The target is 8-oxo-dGTP diphosphatase from Eubacteriales.

Target sequence: MIEYWDIYDESKNKTGQLHQRGLELEDGQYHLVVAIWIRNKNNEILLTKRNPRKLWGDYWECTGGAVIAGEDSIIGAKREVFEEIGIEIIQESLKFLGTTMHKTWFTDTYLLEEDILLSNLKLQSEEVIDVKWVNFDEFNSMCMKDLIVPVVLEQFKHFRNEIFQK

Starting nanobody, numbered sequentially: QVQLQESGGGLVQPGGSLRLSCAASGSTSEIELSGWYRQAPGKQRELVAAIRITGRITYADSVKGRFTISRDNAKNTVYLQMNSLKPEDTAVYYCTAAGMTPLYLYWGQGTQVTVSS

This is the structural model for those sequences.
Amino acid sequence: MIEYWDIYDESKNKTGQLHQRGLELEDGQYHLVVAIWIRNKNNEILLTKRNPRKLWGDYWECTGGAVIAGEDSIIGAKREVFEEIGIEIIQESLKFLGTTMHKTWFTDTYLLEEDILLSNLKLQSEEVIDVKWVNFDEFNSMCMKDLIVPVVLEQFKHFRNEIFQK
Amino acid sequence: QVQLQESGGGLVQPGGSLRLSCAASGSTSEIELSGWYRQAPGKQRELVAAIRITGRITYADSVKGRFTISRDNAKNTVYLQMNSLKPEDTAVYYCTAAGMTPLYLYWGQGTQVTVSS
Repeated sequence: MIEYWDIYDESKNKTGQLHQRGLELEDGQYHLVVAIWIRNKNNEILLTKRNPRKLWGDYWECTGGAVIAGEDSIIGAKREVFEEIGIEIIQESLKFLGTTMHKTWFTDTYLLEEDILLSNLKLQSEEVIDVKWVNFDEFNSMCMKDLIVPVVLEQFKHFRNEIFQK
Repeated sequence: QVQLQESGGGLVQPGGSLRLSCAASGSTSEIELSGWYRQAPGKQRELVAAIRITGRITYADSVKGRFTISRDNAKNTVYLQMNSLKPEDTAVYYCTAAGMTPLYLYWGQGTQVTVSS
């Protein structure tokens, strides 16, 4: 199935144009990405490890992905959480942290507070080969070891006071 | 944008060697990760090797010890040295590059490698 994205202008307004995933965006065109930081009651965040067969394989990231044509940001975030880790959430559970702008995309970043038993997760093995909870010190150690997808680290730096408590 | 051009493919006997090259042009300062994928007939495309701008390297298990990825920053070129080639290495090899996000990447047009007597 061919996946399409809505194209946004630099003010984050939909232009009415669609873009097929996998094709280059032109200058001045943007698509929308969502990132969802999941935090448990122990002040740990959920990270997933990318399948080594994928681009950025063996790197760790938070839950996220591209918003599909016709979705809004919250609908896309809910879908990505379900697709990547198999959890159904209600939209009101997502706390919007903010939007960051990149060369050809915007990222909407959310916080989700959930206590998840890792053994109950439904992982898509083609996408994700491992999952773990990490606290602040563990996350920083992983960053220093070059184990985190770079855009995820950039988001963390932007929202670190919201992602981890204190 | 980034453009990628592969070269160095061809026909080689089992046990032989080839070196693939991938020259990048355009907005090359945005590249964070470069690599090689291959697709054999009737099979899914698979990662062969990748190299980060930090120097971290990843290899598929099937090529470890036989293939070496390297980068020449002055030429914006990534190389794949393939030694001890086997018939199962026969595939189209694609150069790839990615920026900060895993959501899209740049691809070359591919170069055929055939390992056959």

All structures and binding effects here are computed estimates, not measurements.

The first mutant changes binder arginine 52 to threonine. This CDR2 arginine packs on target Trp56, hydrogen bonds to Tyr59 and forms a salt bridge with Asp146. Predicted binding is much lower. No reliable pose emerges, probably because threonine lacks the necessary reach and charge.

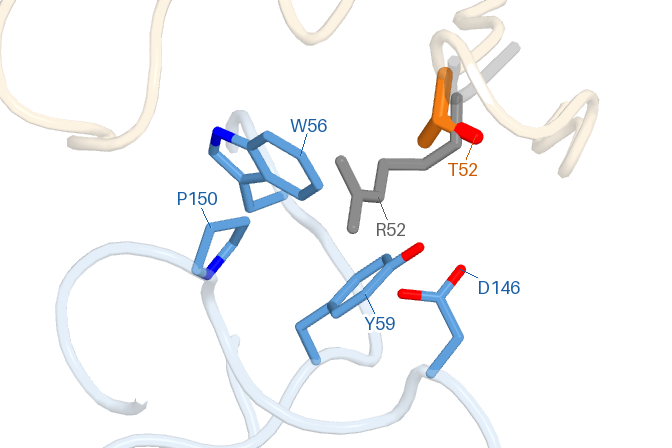
Arginine 52 to threonine near target Trp56, Tyr59 and Asp146, with the old side chain gray, the new one orange and target residues blue. The close-ups each come from a single predicted structure, whose polar contacts are dashed; the discussion ignores those that don't recur across predictions.

Next come glutamate 30 to glutamine and leucine 33 to proline in CDR1. Glu30 pairs with target Lys103, while Leu33 rests on target Leu55 and Trp56. With these changes, the nanobody is expected to bind far worse. Its placement becomes uncertain, and either the lost charge or proline's backbone constraint could be responsible.

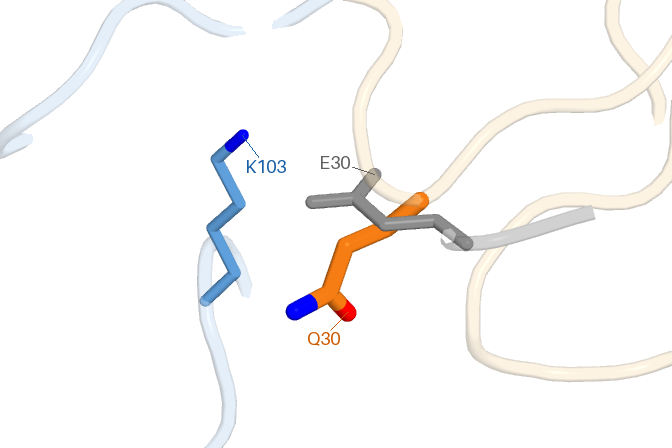
Glutamate 30 to glutamine beside target Lys103.

Another mutant combines threonine 54 to isoleucine with methionine 100 to isoleucine. Thr54 hydrogen bonds to target Asp146, and Met100, in CDR3, lies against target Pro150, Val151 and Glu154. The starting design is outperformed in the prediction, so this becomes the current lead. Ile54 still touches Asp146, without the hydrogen bond. Ile100 keeps a backbone hydrogen bond to Val151 and trades Glu154 for target Trp105. That greasier setting may suit isoleucine, though neither change is tested alone.

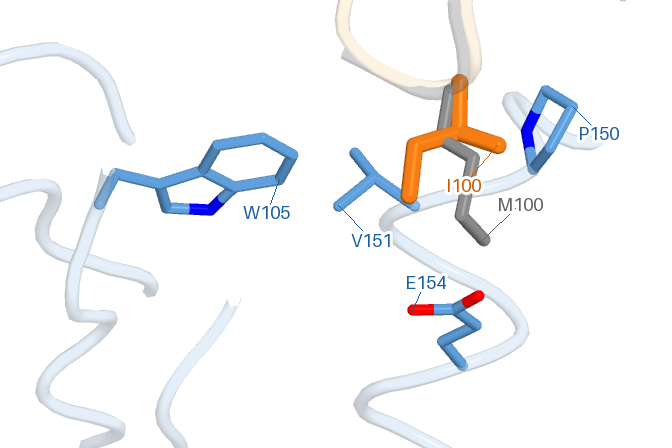
Methionine 100 to isoleucine among target Trp105, Pro150, Val151 and Glu154.

Now take glycine 99 to valine, where the CDR3 backbone hydrogen bonds to target Trp56. Here's the deal: predicted binding is far worse. There is no convincing pose, perhaps because the loop needs a backbone shape that valine adopts poorly.

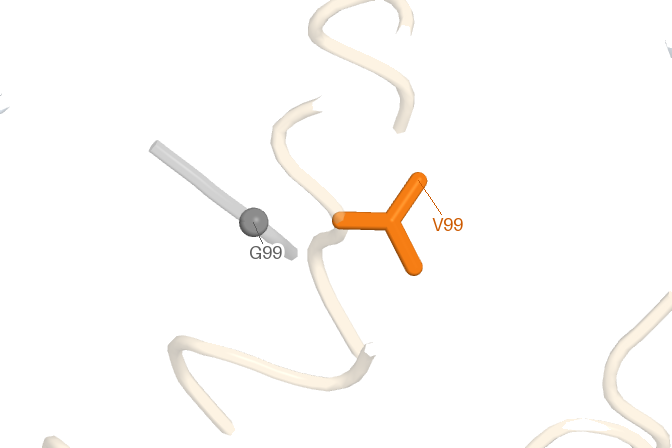
Glycine 99 to valine, with no target residue close enough to draw.

Arginine 52 to leucine comes with isoleucine 54 to leucine. Both old residues contact target Asp146, the arginine through its salt bridge. Compared with the current lead, this produces much looser modelled binding. Again no dependable pose appears, consistent with position 52 needing its charge, although the second change could contribute.

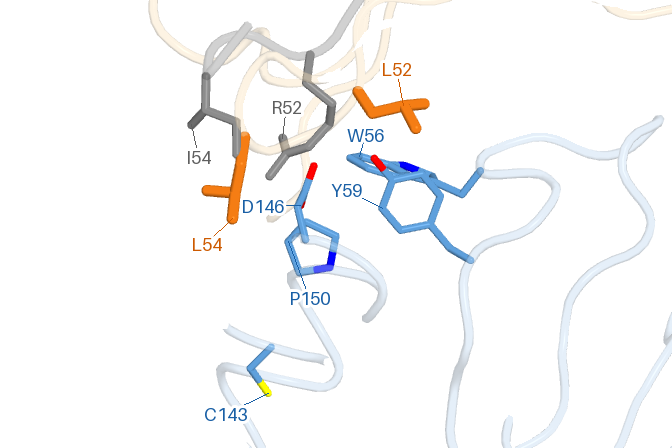
Arginine 52 to leucine and isoleucine 54 to leucine, overlaid on the earlier pose near target Trp56, Tyr59 and Asp146.

The next pair is glutamate 30 to aspartate and arginine 56 to histidine. Glu30 bridges to target Lys103, and Arg56, in CDR2, hydrogen bonds to target Tyr59 and the Asp146 backbone. The predicted interaction is greatly weakened. Asp30 keeps the salt bridge, whereas His56 bonds to Asp146 but loses Tyr59, making the shorter histidine the likelier cause.

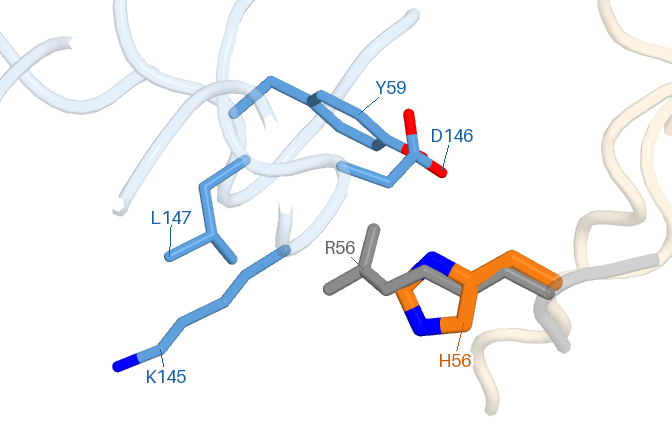
Arginine 56 to histidine near target Tyr59 and Asp146.

For leucine 33 to glutamate with isoleucine 100 to leucine, the old contacts are target Trp56 for the first and target Trp105, Pro150 and Val151 for the second. Computed binding is much lower. No trustworthy pose remains. Placing a charge against tryptophan could be costly, but so could reshaping residue 100.

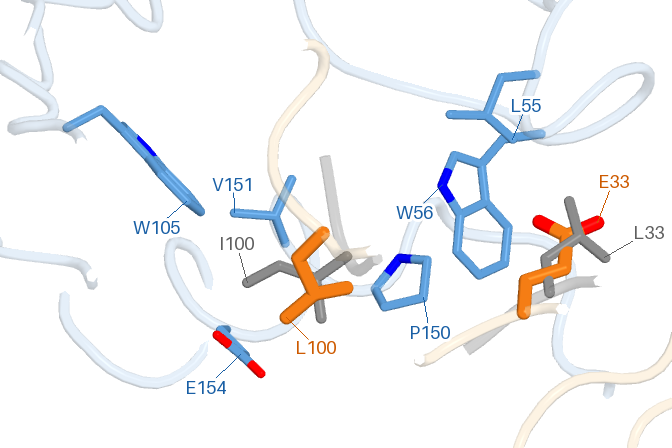
Leucine 33 to glutamate and isoleucine 100 to leucine near target Trp56, Trp105, Pro150 and Val151.

Tyrosine 104 to glycine removes a CDR3 ring that touches target Gly22. If this change is made, the nanobody is predicted to bind about equally well, and the current lead stays. Gly104 makes no lasting contact, while binder Thr101 picks up target Val151. The ring apparently contributes little in this design.

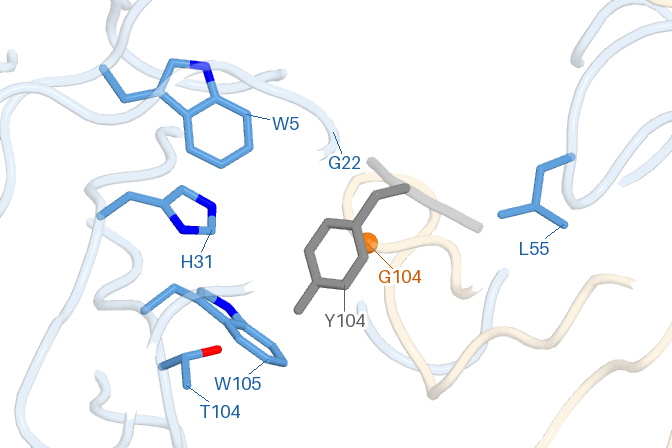
Tyrosine 104 to glycine near target Gly22, Thr104 and Trp105.

Then come proline 102 to methionine and leucine 105 to arginine, both in CDR3. Pro102 sits against target Arg50, Trp56 and Val149, and Leu105 against target Leu55. The current lead remains the better predicted binder by far. Arg105 still touches Leu55, but Met102 trades Trp56 for Val151, and the backbone hydrogen bonds from binder Gly99 and Ile100 disappear. Losing proline's rigidity may unsettle the loop.

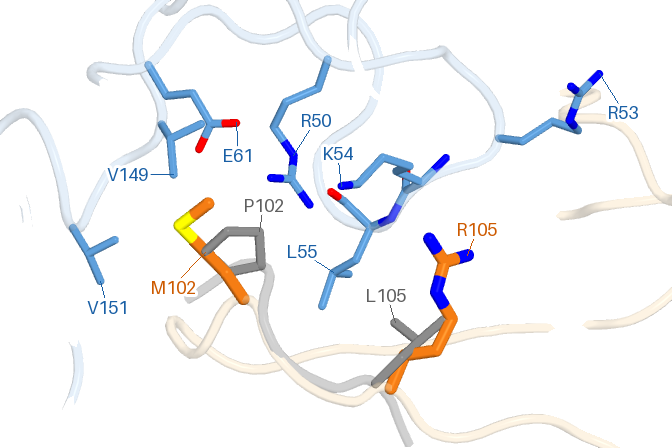
Proline 102 to methionine and leucine 105 to arginine near target Arg50, Leu55, Val149 and Val151.

Arginine 56 to phenylalanine is paired with leucine 105 to isoleucine. The arginine bonds to target Tyr59 and Asp146, and the leucine touches target Leu55. This mutant is expected to bind worse. Ile105 keeps its contact, but Phe56 only leans on Asp146. The missing hydrogen bonds plausibly outweigh small packing gains elsewhere.

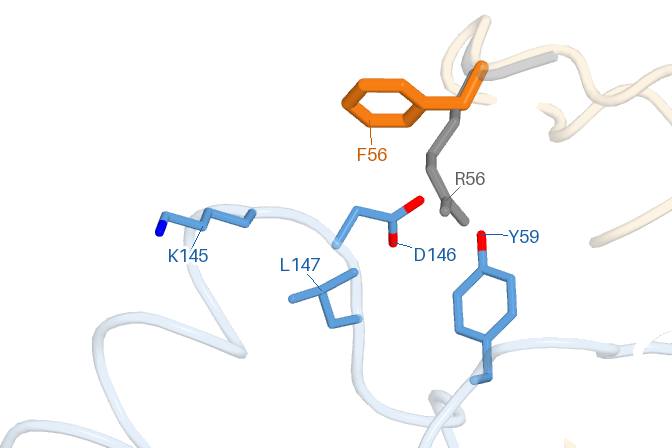
Arginine 56 to phenylalanine near target Tyr59 and Asp146.

Leucine 105 to serine puts a small polar residue at that same contact with target Leu55. It produces tighter predicted binding and becomes the current lead. Ser105 still touches Leu55, and binder Tyr104 now packs on target Trp105. Less bulk may let the loop settle, though the contacts don't establish why.

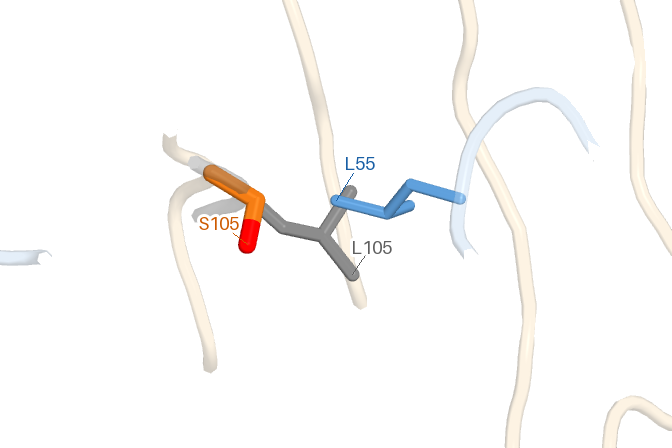
Leucine 105 to serine beside target Leu55.

Leucine 103 to phenylalanine enlarges the CDR3 residue resting on target Val33. The modelled interaction is weakened. Phe103 additionally reaches target Trp5, His31, Gly65 and Ala66, but binder Ile100 and Tyr37 lose hydrogen bonds and Pro102 leaves target Arg50. The ring seems to gain its contacts by displacing the loop.

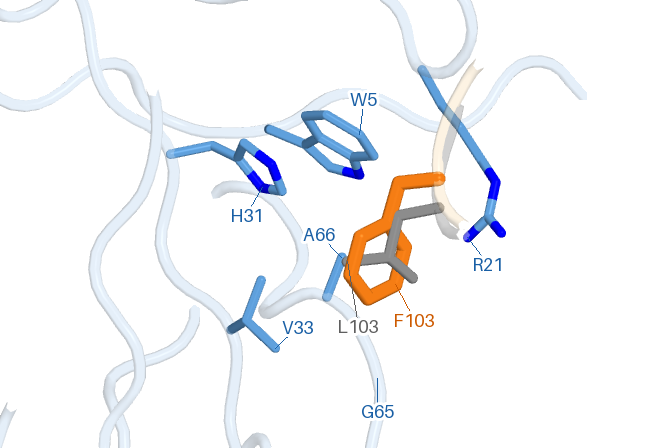
Leucine 103 to phenylalanine among target Trp5, His31, Val33, Gly65 and Ala66.

For proline 102 to leucine, which alters the residue against target Arg50, Trp56 and Val149, predicted binding is much lower. Leu102 trades Arg50 for Val151, Ile100 loses its backbone hydrogen bond, and binder Glu30 ends up near the like-charged target Glu24. As with methionine, the loop appears to miss proline's constraint.

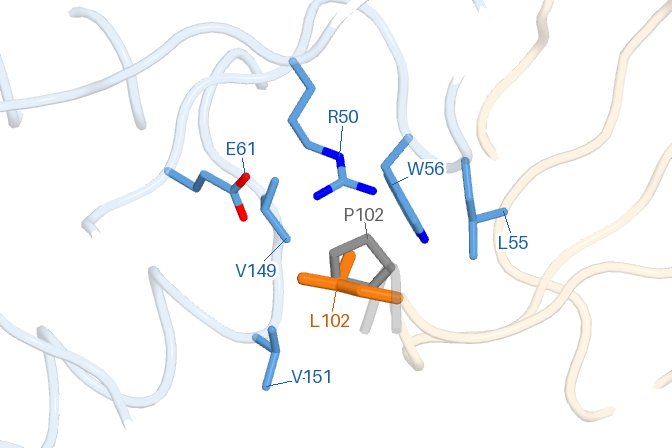
Proline 102 to leucine near target Arg50, Trp56, Val149 and Val151.

Alanine 98 to glycine comes with leucine 103 to isoleucine. These CDR3 residues touch target Leu55 and Val33, respectively. With both changes, the nanobody is predicted to bind better, making this the current lead. Gly98 only grazes the target, while Ile103 packs on target Trp5, Val33 and Gly65 and hydrogen bonds through its backbone to Arg21. Framework Gln44 also gains target Arg53. Isoleucine may fit without crowding, but the extra room from glycine could matter too.

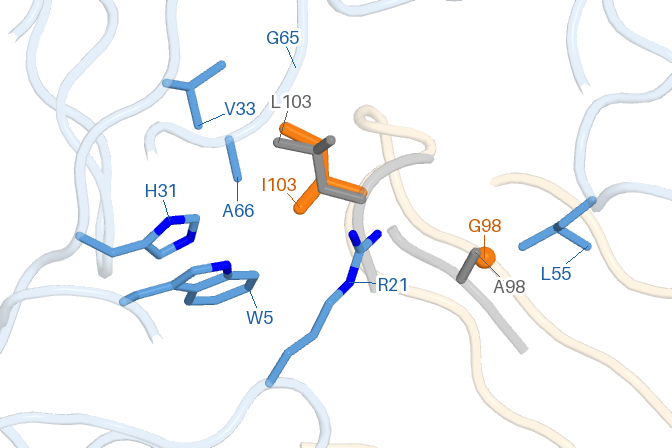
Leucine 103 to isoleucine and alanine 98 to glycine near target Trp5, Arg21, Val33 and Leu55.

Arginine 56 to tyrosine is combined with glycine 98 to methionine. Arg56 bonds to target Tyr59 and now forms a salt bridge with Asp146, while Gly98 brushes target Leu55 and Trp56. The current lead is by far the better binder in the prediction. Met98 packs on Leu55 and Trp56, but binder Leu33 loses Leu55, and Tyr56 merely rests against Asp146. Lost polar bonds and crowding could both contribute.

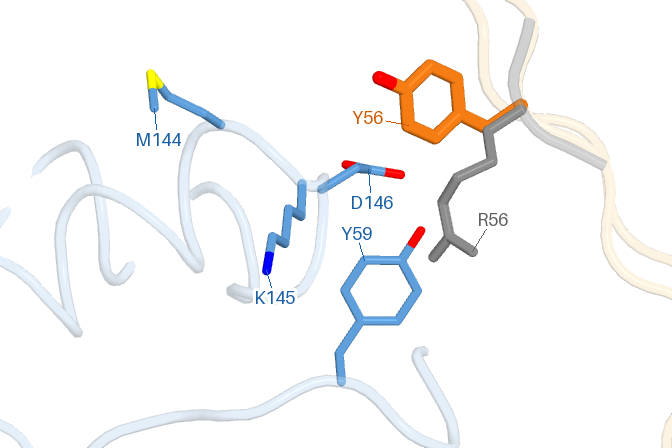
Arginine 56 to tyrosine near target Tyr59 and Asp146.

The best design overall carries Ile54, Gly98, Ile100, Ile103 and Ser105, and is predicted to bind far better than the start, with a confident interface.

Final sequence: QVQLQESGGGLVQPGGSLRLSCAASGSTSEIELSGWYRQAPGKQRELVAAIRIIGRITYADSVKGRFTISRDNAKNTVYLQMNSLKPEDTAVYYCTAGGITPIYSYWGQGTQVTVSS

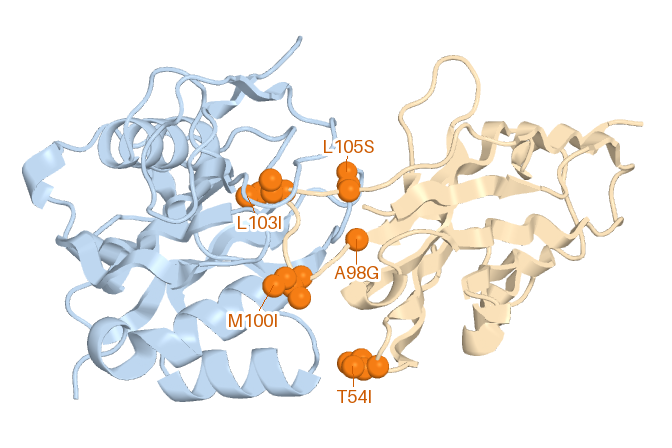
The final complex, with the target pale blue, the binder pale orange and side chains differing from the start as orange spheres.

For this target, the predictions favor arginines at binder positions 52 and 56, facing target Asp146 and Tyr59. In CDR3 they favor Gly99 and Pro102, which appear to hold the backbone against target Trp56 and Val151, plus isoleucines at 100 and 103 for the hydrophobic patches around target Val151 and Val33. The best design also keeps an acid at 30 for target Lys103 and leucine at 33 for target Leu55 and Trp56, though neither is tested alone.

Small residues at 98 and 105 suit the area beside target Leu55, with the clearer evidence at 105. Avoid replacing either arginine, Gly99 or Pro102, and be wary of bulk at 98 or 103, since extra contacts that cost backbone hydrogen bonds tend to lower predicted binding.